Fitting a minibinder to a helical face of Cmr5

A protein surface that mixes oily and charged side chains asks two things of a binder. The oily ones need to be covered by something of matching shape, while the charged ones need either water or a polar partner. The site here posed that problem, with hydrophobic and acidic residues lying side by side on helices of Cmr5, a CRISPR type III-B/RAMP module-associated protein from Emticicia.

The target sequence, possibly one domain of the protein: MRAINQLLIPANEALKNAHIVANGIVEKGVIEGHIAGFGAMVINIDLLPTVAVYMEDENRRKVIDAIARTLNSSDNRDKLFEKIMDAEGQTVSAKRLLKEKVMNASVALKMMIRTYKINKNNE

The starting design, an 86-residue minibinder: MTKKVRELIIKALVVIVQTAPILAGKIAEKEGLTPAQEAKVNKDLVAELTDQFLSEYRRRKNAGEDPEKVAAELLKQLQALLKAVQ

In silico complex, binder last:
Amino acid sequence: MRAINQLLIPANEALKNAHIVANGIVEKGVIEGHIAGFGAMVINIDLLPTVAVYMEDENRRKVIDAIARTLNSSDNRDKLFEKIMDAEGQTVSAKRLLKEKVMNASVALKMMIRTYKINKNNE
Amino acid sequence: MTKKVRELIIKALVVIVQTAPILAGKIAEKEGLTPAQEAKVNKDLVAELTDQFLSEYRRRKNAGEDPEKVAAELLKQLQALLKAVQ
């Protein structure tokens, strides 16, 4: 999708700034499966509950932070959560637009994290 | 919203996500549902519980109640539901 292609550079920067990757490798605690699992969970239980589940977990909340930063470099997971909460009280089209933007960012992150080496260090 | 209210709302939504599959499983056993039908029931329960939670939170906040107290009370109600069905 053309919208996702425009997000690839911001998504790569977001992976760094959300501390998912450093020095060309995926940091301990967040894996490609967490990013891929986000989209599937949104399909299964919708956007707001999914974001809440991710936000509760210390590692998965980095995915929400990366999504927020992909859409707006000055954003963060807390601000994005509040935007999603606010959209729940708005029109169907506003909710749908925000959900589409979040989903596109998650796909861009999924594409970009595949370009990084996996952390092989002991826990 | 404050950090504390945000944390309470997140916890409440997580409890909803934990509660829905338990209820869906009980319904599926009683009604002989397929796994696909059970998954649909789960999704619908998450949506309904979420809608009820948010509607009540907003109604009480807009009526002038303290958002932190409202969120905490609604979280306790959801936790009691989870405990009751486990």

All structures and changes in binding described here were computed, and none was measured.

In the starting model, the binder's first helix laid I9, I10, L13, V14 and V17 across a strip of the target that included I45, L48, P49, A52, V53, F81 and M85. Binder R6 formed salt bridges with target D78 and E82, and the second helix added contacts through K43, V46, L54 and R58. Each variant was built on the working design, meaning the best one so far, and compared with it. Substitutions always refer to the binder.

With R6->L + I10->K + L13->D installed, the design was predicted to be a far inferior binder. No reliable pose emerged, so the new contacts were unknown. The variant removed the arginine paired with target D78 and E82 and put charges where two hydrophobic side chains had covered target A52 and F81. Any of these changes could have been costly.

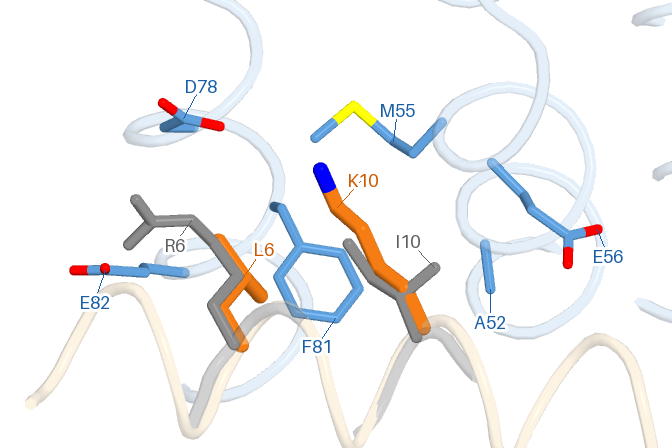
I10->K and R6->L laid onto the earlier design's pose near target A52, D78, F81 and E82, with old side chains gray, new ones orange and target residues blue. Throughout, dashed lines are the polar contacts of just the one model drawn; the discussion ignores those that don't recur across predictions.

Consider M1->Y + L13->Y + V14->I, which greatly worsened predicted binding. Again the complex could not be modelled with confidence. Binder M1 had touched target E82, while L13 and V14 had both rested on target A52. Larger side chains over that small alanine may have held the helices apart, though no substitution could be singled out.

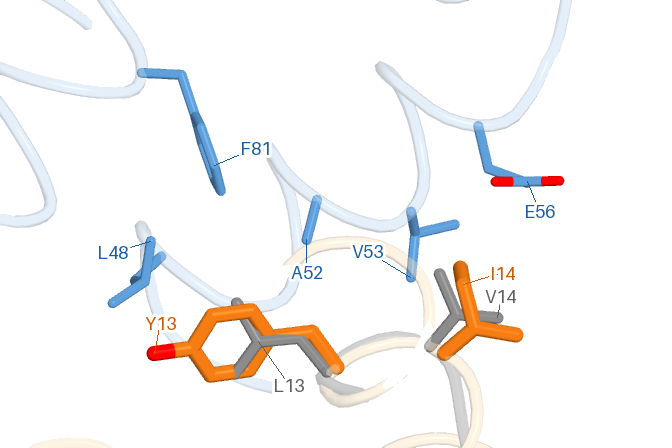
L13->Y and V14->I beside target L48, A52, V53, E56 and F81.

Relative to the working design, Q37->E seemed to leave predicted complex formation unaffected. This position on the binder's second helix made no lasting contact with the target as either residue, so the added negative charge apparently had little to act on.

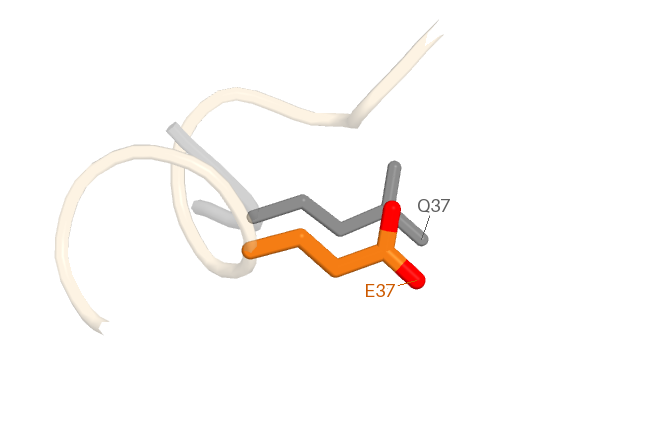
Q37->E, with no target residue close enough to draw.

With V14->L in place, predicted binding fell. Valine had packed against target A52, V53 and E56. Leucine kept V53 and E56 but missed A52, and binder I10 lost its own contact with E56. Both side chains are hydrophobic, so the likely difficulty was shape, with the longer leucine disturbing the fit of the helix around it.

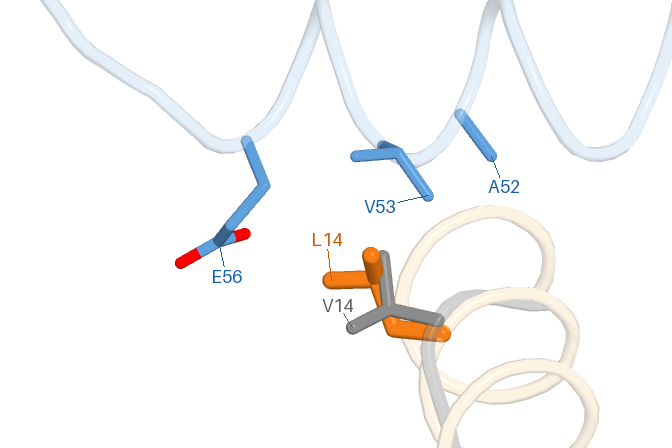
V14->L beside target A52, V53 and E56.

L13->I was binding-neutral in the prediction. Isoleucine stayed on target L48 and A52 and traded F81 for P49. Moving the branch point of the side chain exchanged one hydrophobic neighbor for another, apparently at little cost.

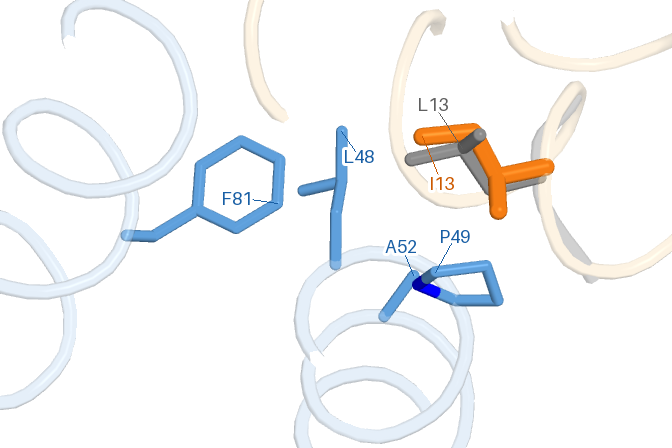
L13->I among target L48, P49, A52 and F81.

With I10->K installed alone, the model indicated a much poorer binder. Isoleucine had sat among target A52, M55, E56 and F81. Lysine still lay against M55 and F81 and formed a salt bridge with target D78, but left A52 and E56. The ion pair probably could not repay the loss of a compact hydrophobic side chain from the middle of the patch. The working design remained the starting one.

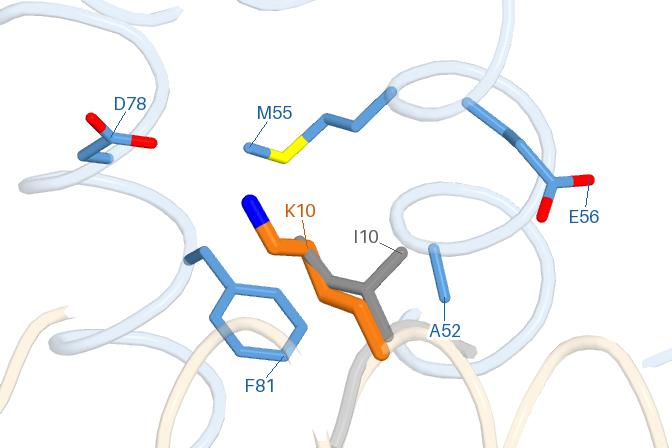
I10->K near target A52, M55, E56, D78 and F81.

Consider I10->K + L13->I + L54->M, which also sharply worsened predicted binding. This time lysine kept the isoleucine's neighbors and paired with target E56, though it came close to the like charge of target R61. Binder I13 again traded F81 for P49, and M54 held target M85 but lost E88. Contacts from binder M1, I9 and V14 thinned as well. Since lysine alone had been enough for a large predicted drop, it was the leading suspect, and finding a different acid to pair with did not rescue the variant.

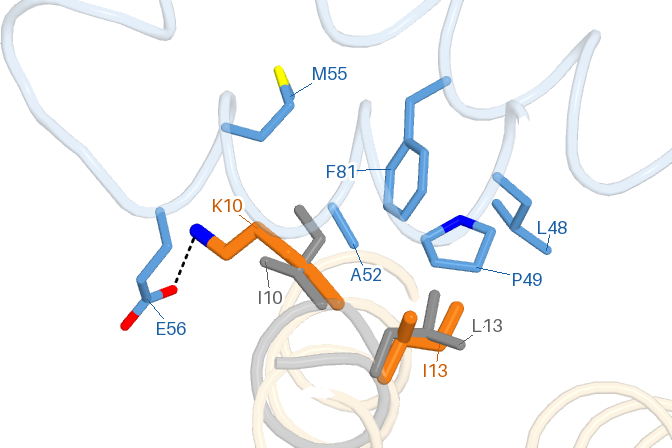
I10->K and L13->I beside target L48, P49, A52, M55, E56 and F81.

Relative to the working design, R6->W seemed to strongly disfavor complex formation in the model. Tryptophan touched target D78, F81 and E82 but could not replace the salt bridges to the two acids. Binder I9 and L13 also came off F81, and M1 off E82. Arginine appeared to suit this spot because its hydrocarbon stem could lie on the aromatic ring while its charged tip met the carboxylates.

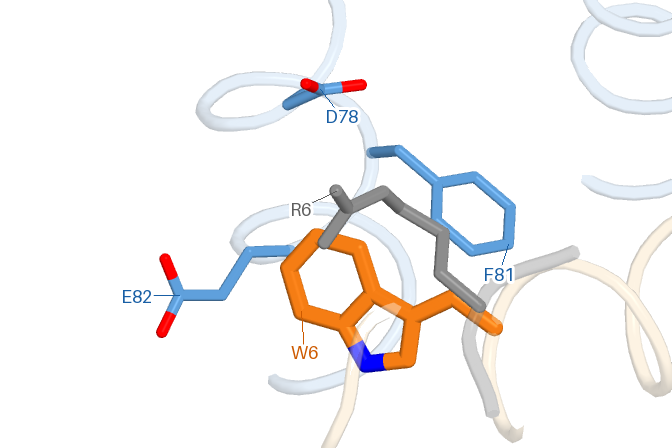
R6->W beside target D78, F81 and E82.

With I9->W in place, predicted binding stayed level. Tryptophan packed on target F81 and M85, just as isoleucine had. The position evidently had room for a large ring, but the extra bulk reached no new partner.

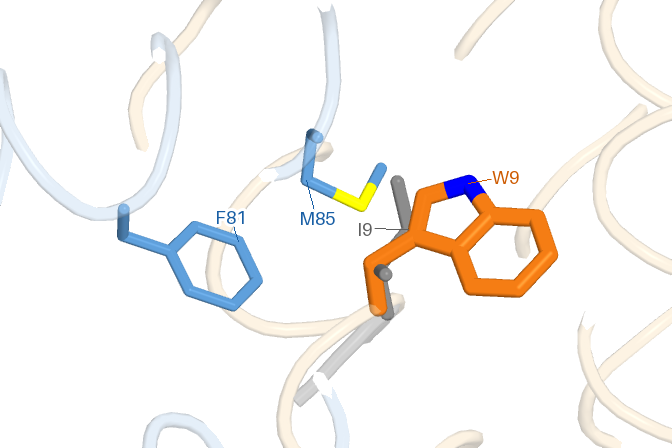
I9->W against target F81 and M85.

R6->A + V14->W + K43->Y was a predicted loss for binding. Alanine kept only target F81, although binder K3 formed a new salt bridge with D78 that may have partly compensated. Tryptophan at 14 missed target A52, as leucine had. Tyrosine touched target N44 and I45 but gave up the lysine's hydrogen bond to the backbone of target I43. Binder R58 also lost its hydrogen bond to the target, and M1 and L13 shed contacts, so the damage could not be assigned to one change.

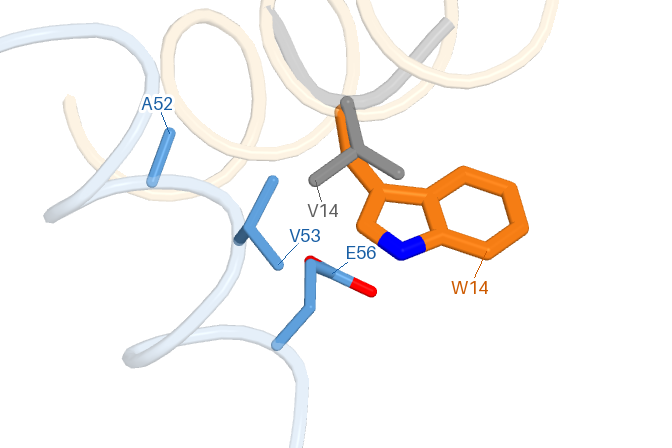
V14->W beside target A52, V53 and E56.

With L13->M + K43->R + R58->K installed, the binder was expected to be inferior. Methionine kept target L48 and A52 but not F81. Binder R43 still touched target N44 without bonding to the backbone of target I43, and K58 bonded to the backbone of target E88 instead of M85. Swapping lysine and arginine preserves charge but alters reach and hydrogen-bond geometry, which may have mattered here, although the methionine could also have contributed.

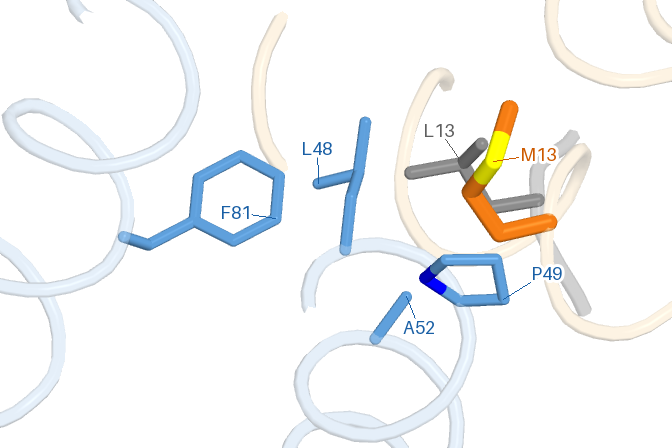
L13->M near target L48, P49, A52 and F81.

Consider R6->F + I9->T + L54->I, which made predicted binding far worse. Phenylalanine spread across target M55, D78, F81 and E82 with no salt bridges. Threonine kept the contacts with target F81 and M85 but brought a hydroxyl to that oily surface, and binder I54 stayed on M85 while exchanging E88 for L48. The result echoed the tryptophan at position 6, suggesting that packing could not stand in for charge there, though the other substitutions were not tested separately.

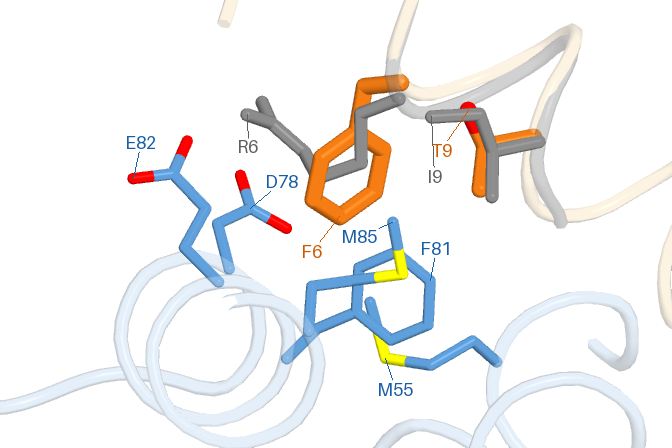
R6->F and I9->T beside target M55, D78, F81, E82 and M85.

Relative to the working design, P21->Q + I27->T + Q77->E seemed to favor predicted complex formation. None of these positions touched the target consistently, before or after, so direct contacts did not explain the gain. Proline interrupts helical hydrogen bonding, and replacing it may have steadied the first helix, but the changes at 27 in that helix and 77 in the third could equally have helped. This variant became the working design, and all three substitutions were carried forward.

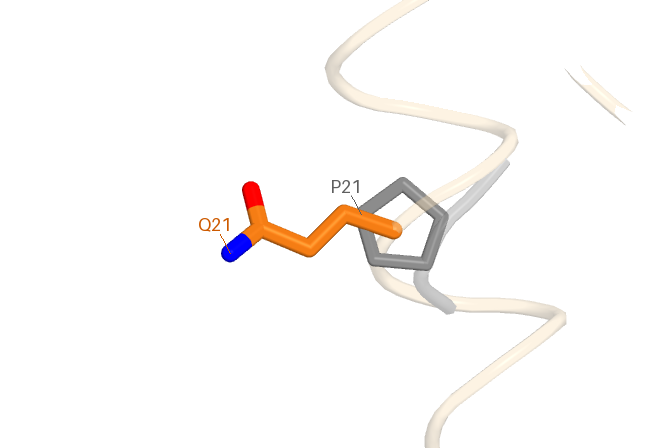
P21->Q, with no target residue near enough to appear.

With A47->S in place, computed binding held steady. Neither alanine nor serine at this second-helix position kept any contact with the target, and the small added hydroxyl seemed to be tolerated.

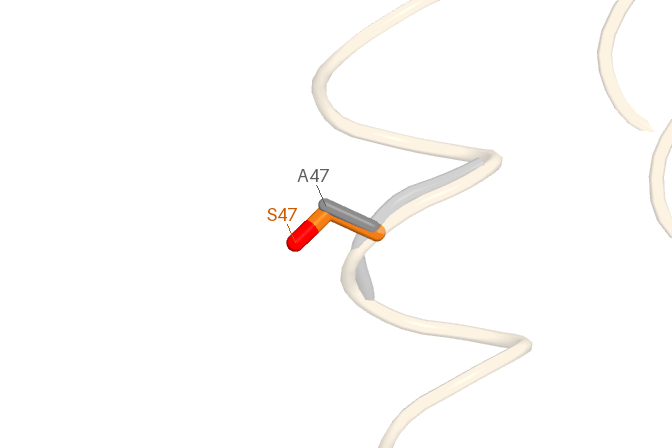
A47->S, with no target residue within drawing distance.

Q86->A was predicted to be binding-neutral too. This was the binder's C-terminal residue, in a loop with no persistent target contact, so trimming it removed nothing from the interface.

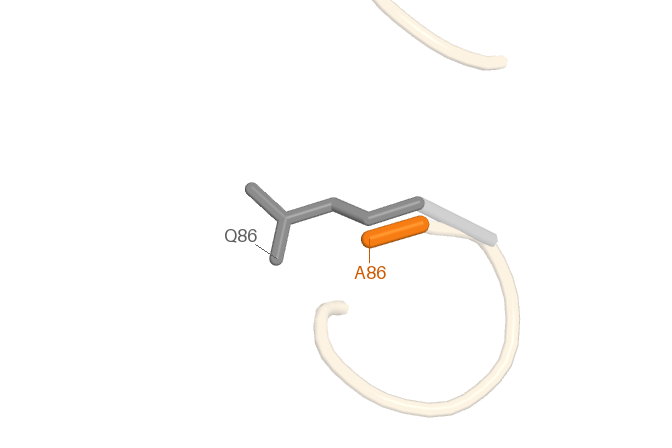
Q86->A, shown without target residues because none is close.

With V17->I installed, the design was modelled as an inferior binder. In the working design, valine packed on target I45 and V53. Isoleucine kept I45 and reached P49 but left V53. One extra carbon was enough to shift the packing, which suggested a closely fitted spot, although the exchange of neighbors alone did not account for the decline.

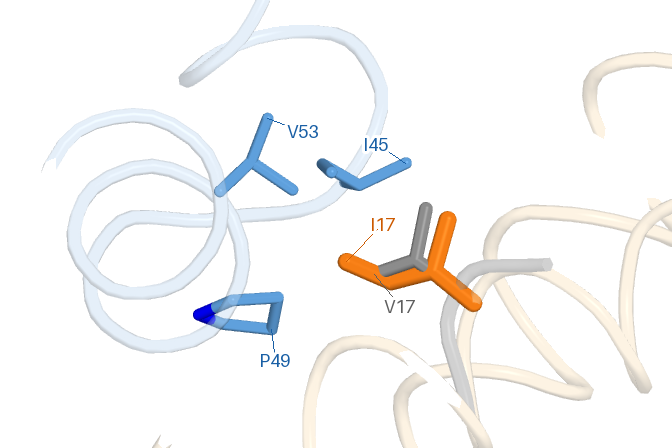
V17->I among target I45, P49 and V53.

Consider I9->M + L13->I + L54->V, which left predicted binding about where it was. Methionine kept target F81 but lost M85, isoleucine made its familiar trade of F81 for P49, and valine held M85 and E88 while leaving L48. Binder M1 also came off target M85. All three positions remained hydrophobic, which may be why the lost contacts counted for so little. The working design did not change.

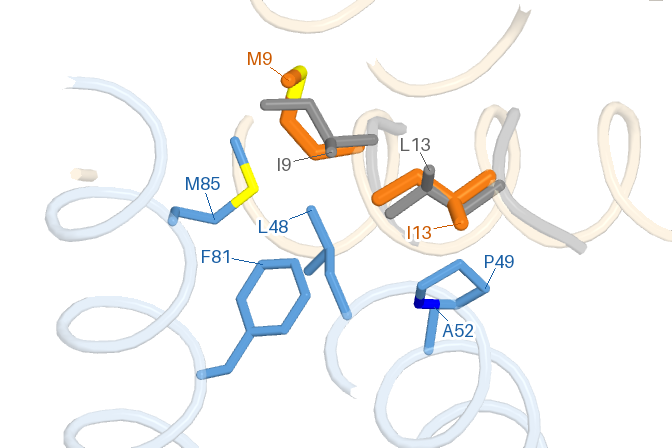
L13->I and I9->M beside target L48, P49, A52, F81 and M85.

Relative to the working design, I9->V + I10->W + V17->M seemed to heavily disfavor predicted complex formation. There was no trustworthy pose from which to read contacts. Valine shortened the side chain over target F81 and M85, while tryptophan and methionine enlarged two positions already sensitive to substitution. Crowding near target A52 and V53 was a plausible cause, but an unconfirmed one.

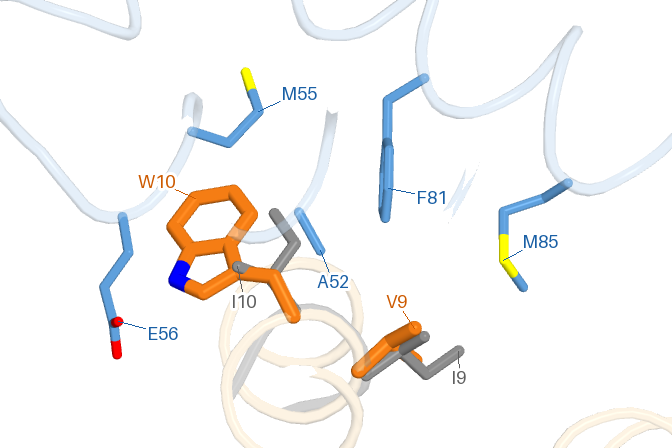
I10->W and I9->V near target A52, M55, E56, F81 and M85.

With A84->K in place, predicted binding rose. The position lay near the end of the binder's third helix and had no stable target contact with either side chain, leaving the gain unexplained by the interface. A positive charge near a helix's C-terminal end can stabilize it, and a long-range attraction to the target's acids was also possible. The substitution was kept.

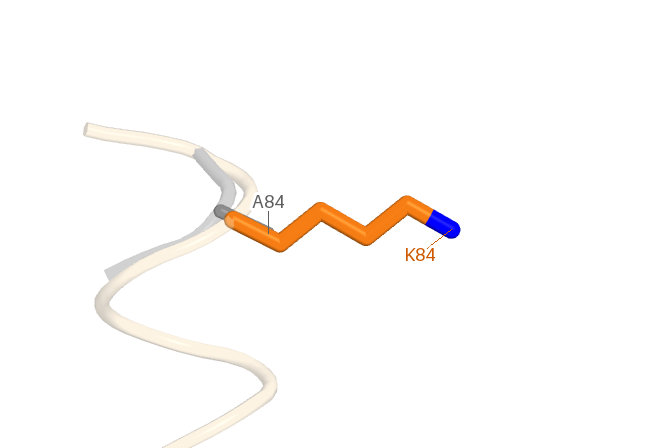
A84->K, with no target residue close enough to be shown.

The best design overall therefore carried P21->Q + I27->T + Q77->E + A84->K, and it was predicted to bind far better than the start, with a confidently modelled interface.

Its sequence: MTKKVRELIIKALVVIVQTAQILAGKTAEKEGLTPAQEAKVNKDLVAELTDQFLSEYRRRKNAGEDPEKVAAELLKELQALLKKVQ

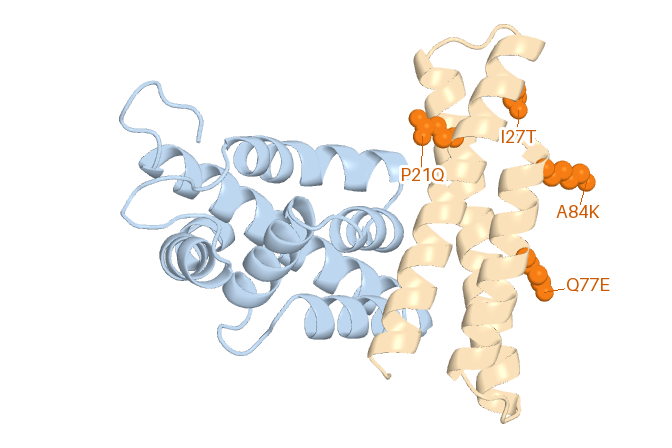
The whole final complex, with the target pale blue, the binder pale orange and the side chains that differ from the start as orange spheres.

For this target, the predictions favored a close-fitting hydrophobic helix with a positive charge at one end. Binder position 6 was best served by arginine, lying on target F81 and pairing with D78 and E82. Position 10 favored isoleucine among target A52, M55, E56 and F81. Positions 14 and 17 favored small valines, the first against target V53 and E56 and the second against target I45 and V53.

Other hydrophobic positions were more forgiving. Binder position 9, over target F81 and M85, accepted tryptophan, and position 13, over target L48 and A52, accepted leucine or isoleucine. Position 54, on target M85, tolerated valine within a combined variant. Binder V46, on target I45 and P49, was never varied. Binder K43 and R58 made hydrogen bonds to the backbone of target I43 and M85 and looked worth keeping, though neither was changed alone.

The predictions argued against an aromatic ring in place of the arginine at 6, against lysine at 10 even when it found a salt bridge, and against added bulk at 14 or 17. Every predicted gain came from positions outside the contact surface, so the approach they favored was to preserve this interface and refine the helices that support it.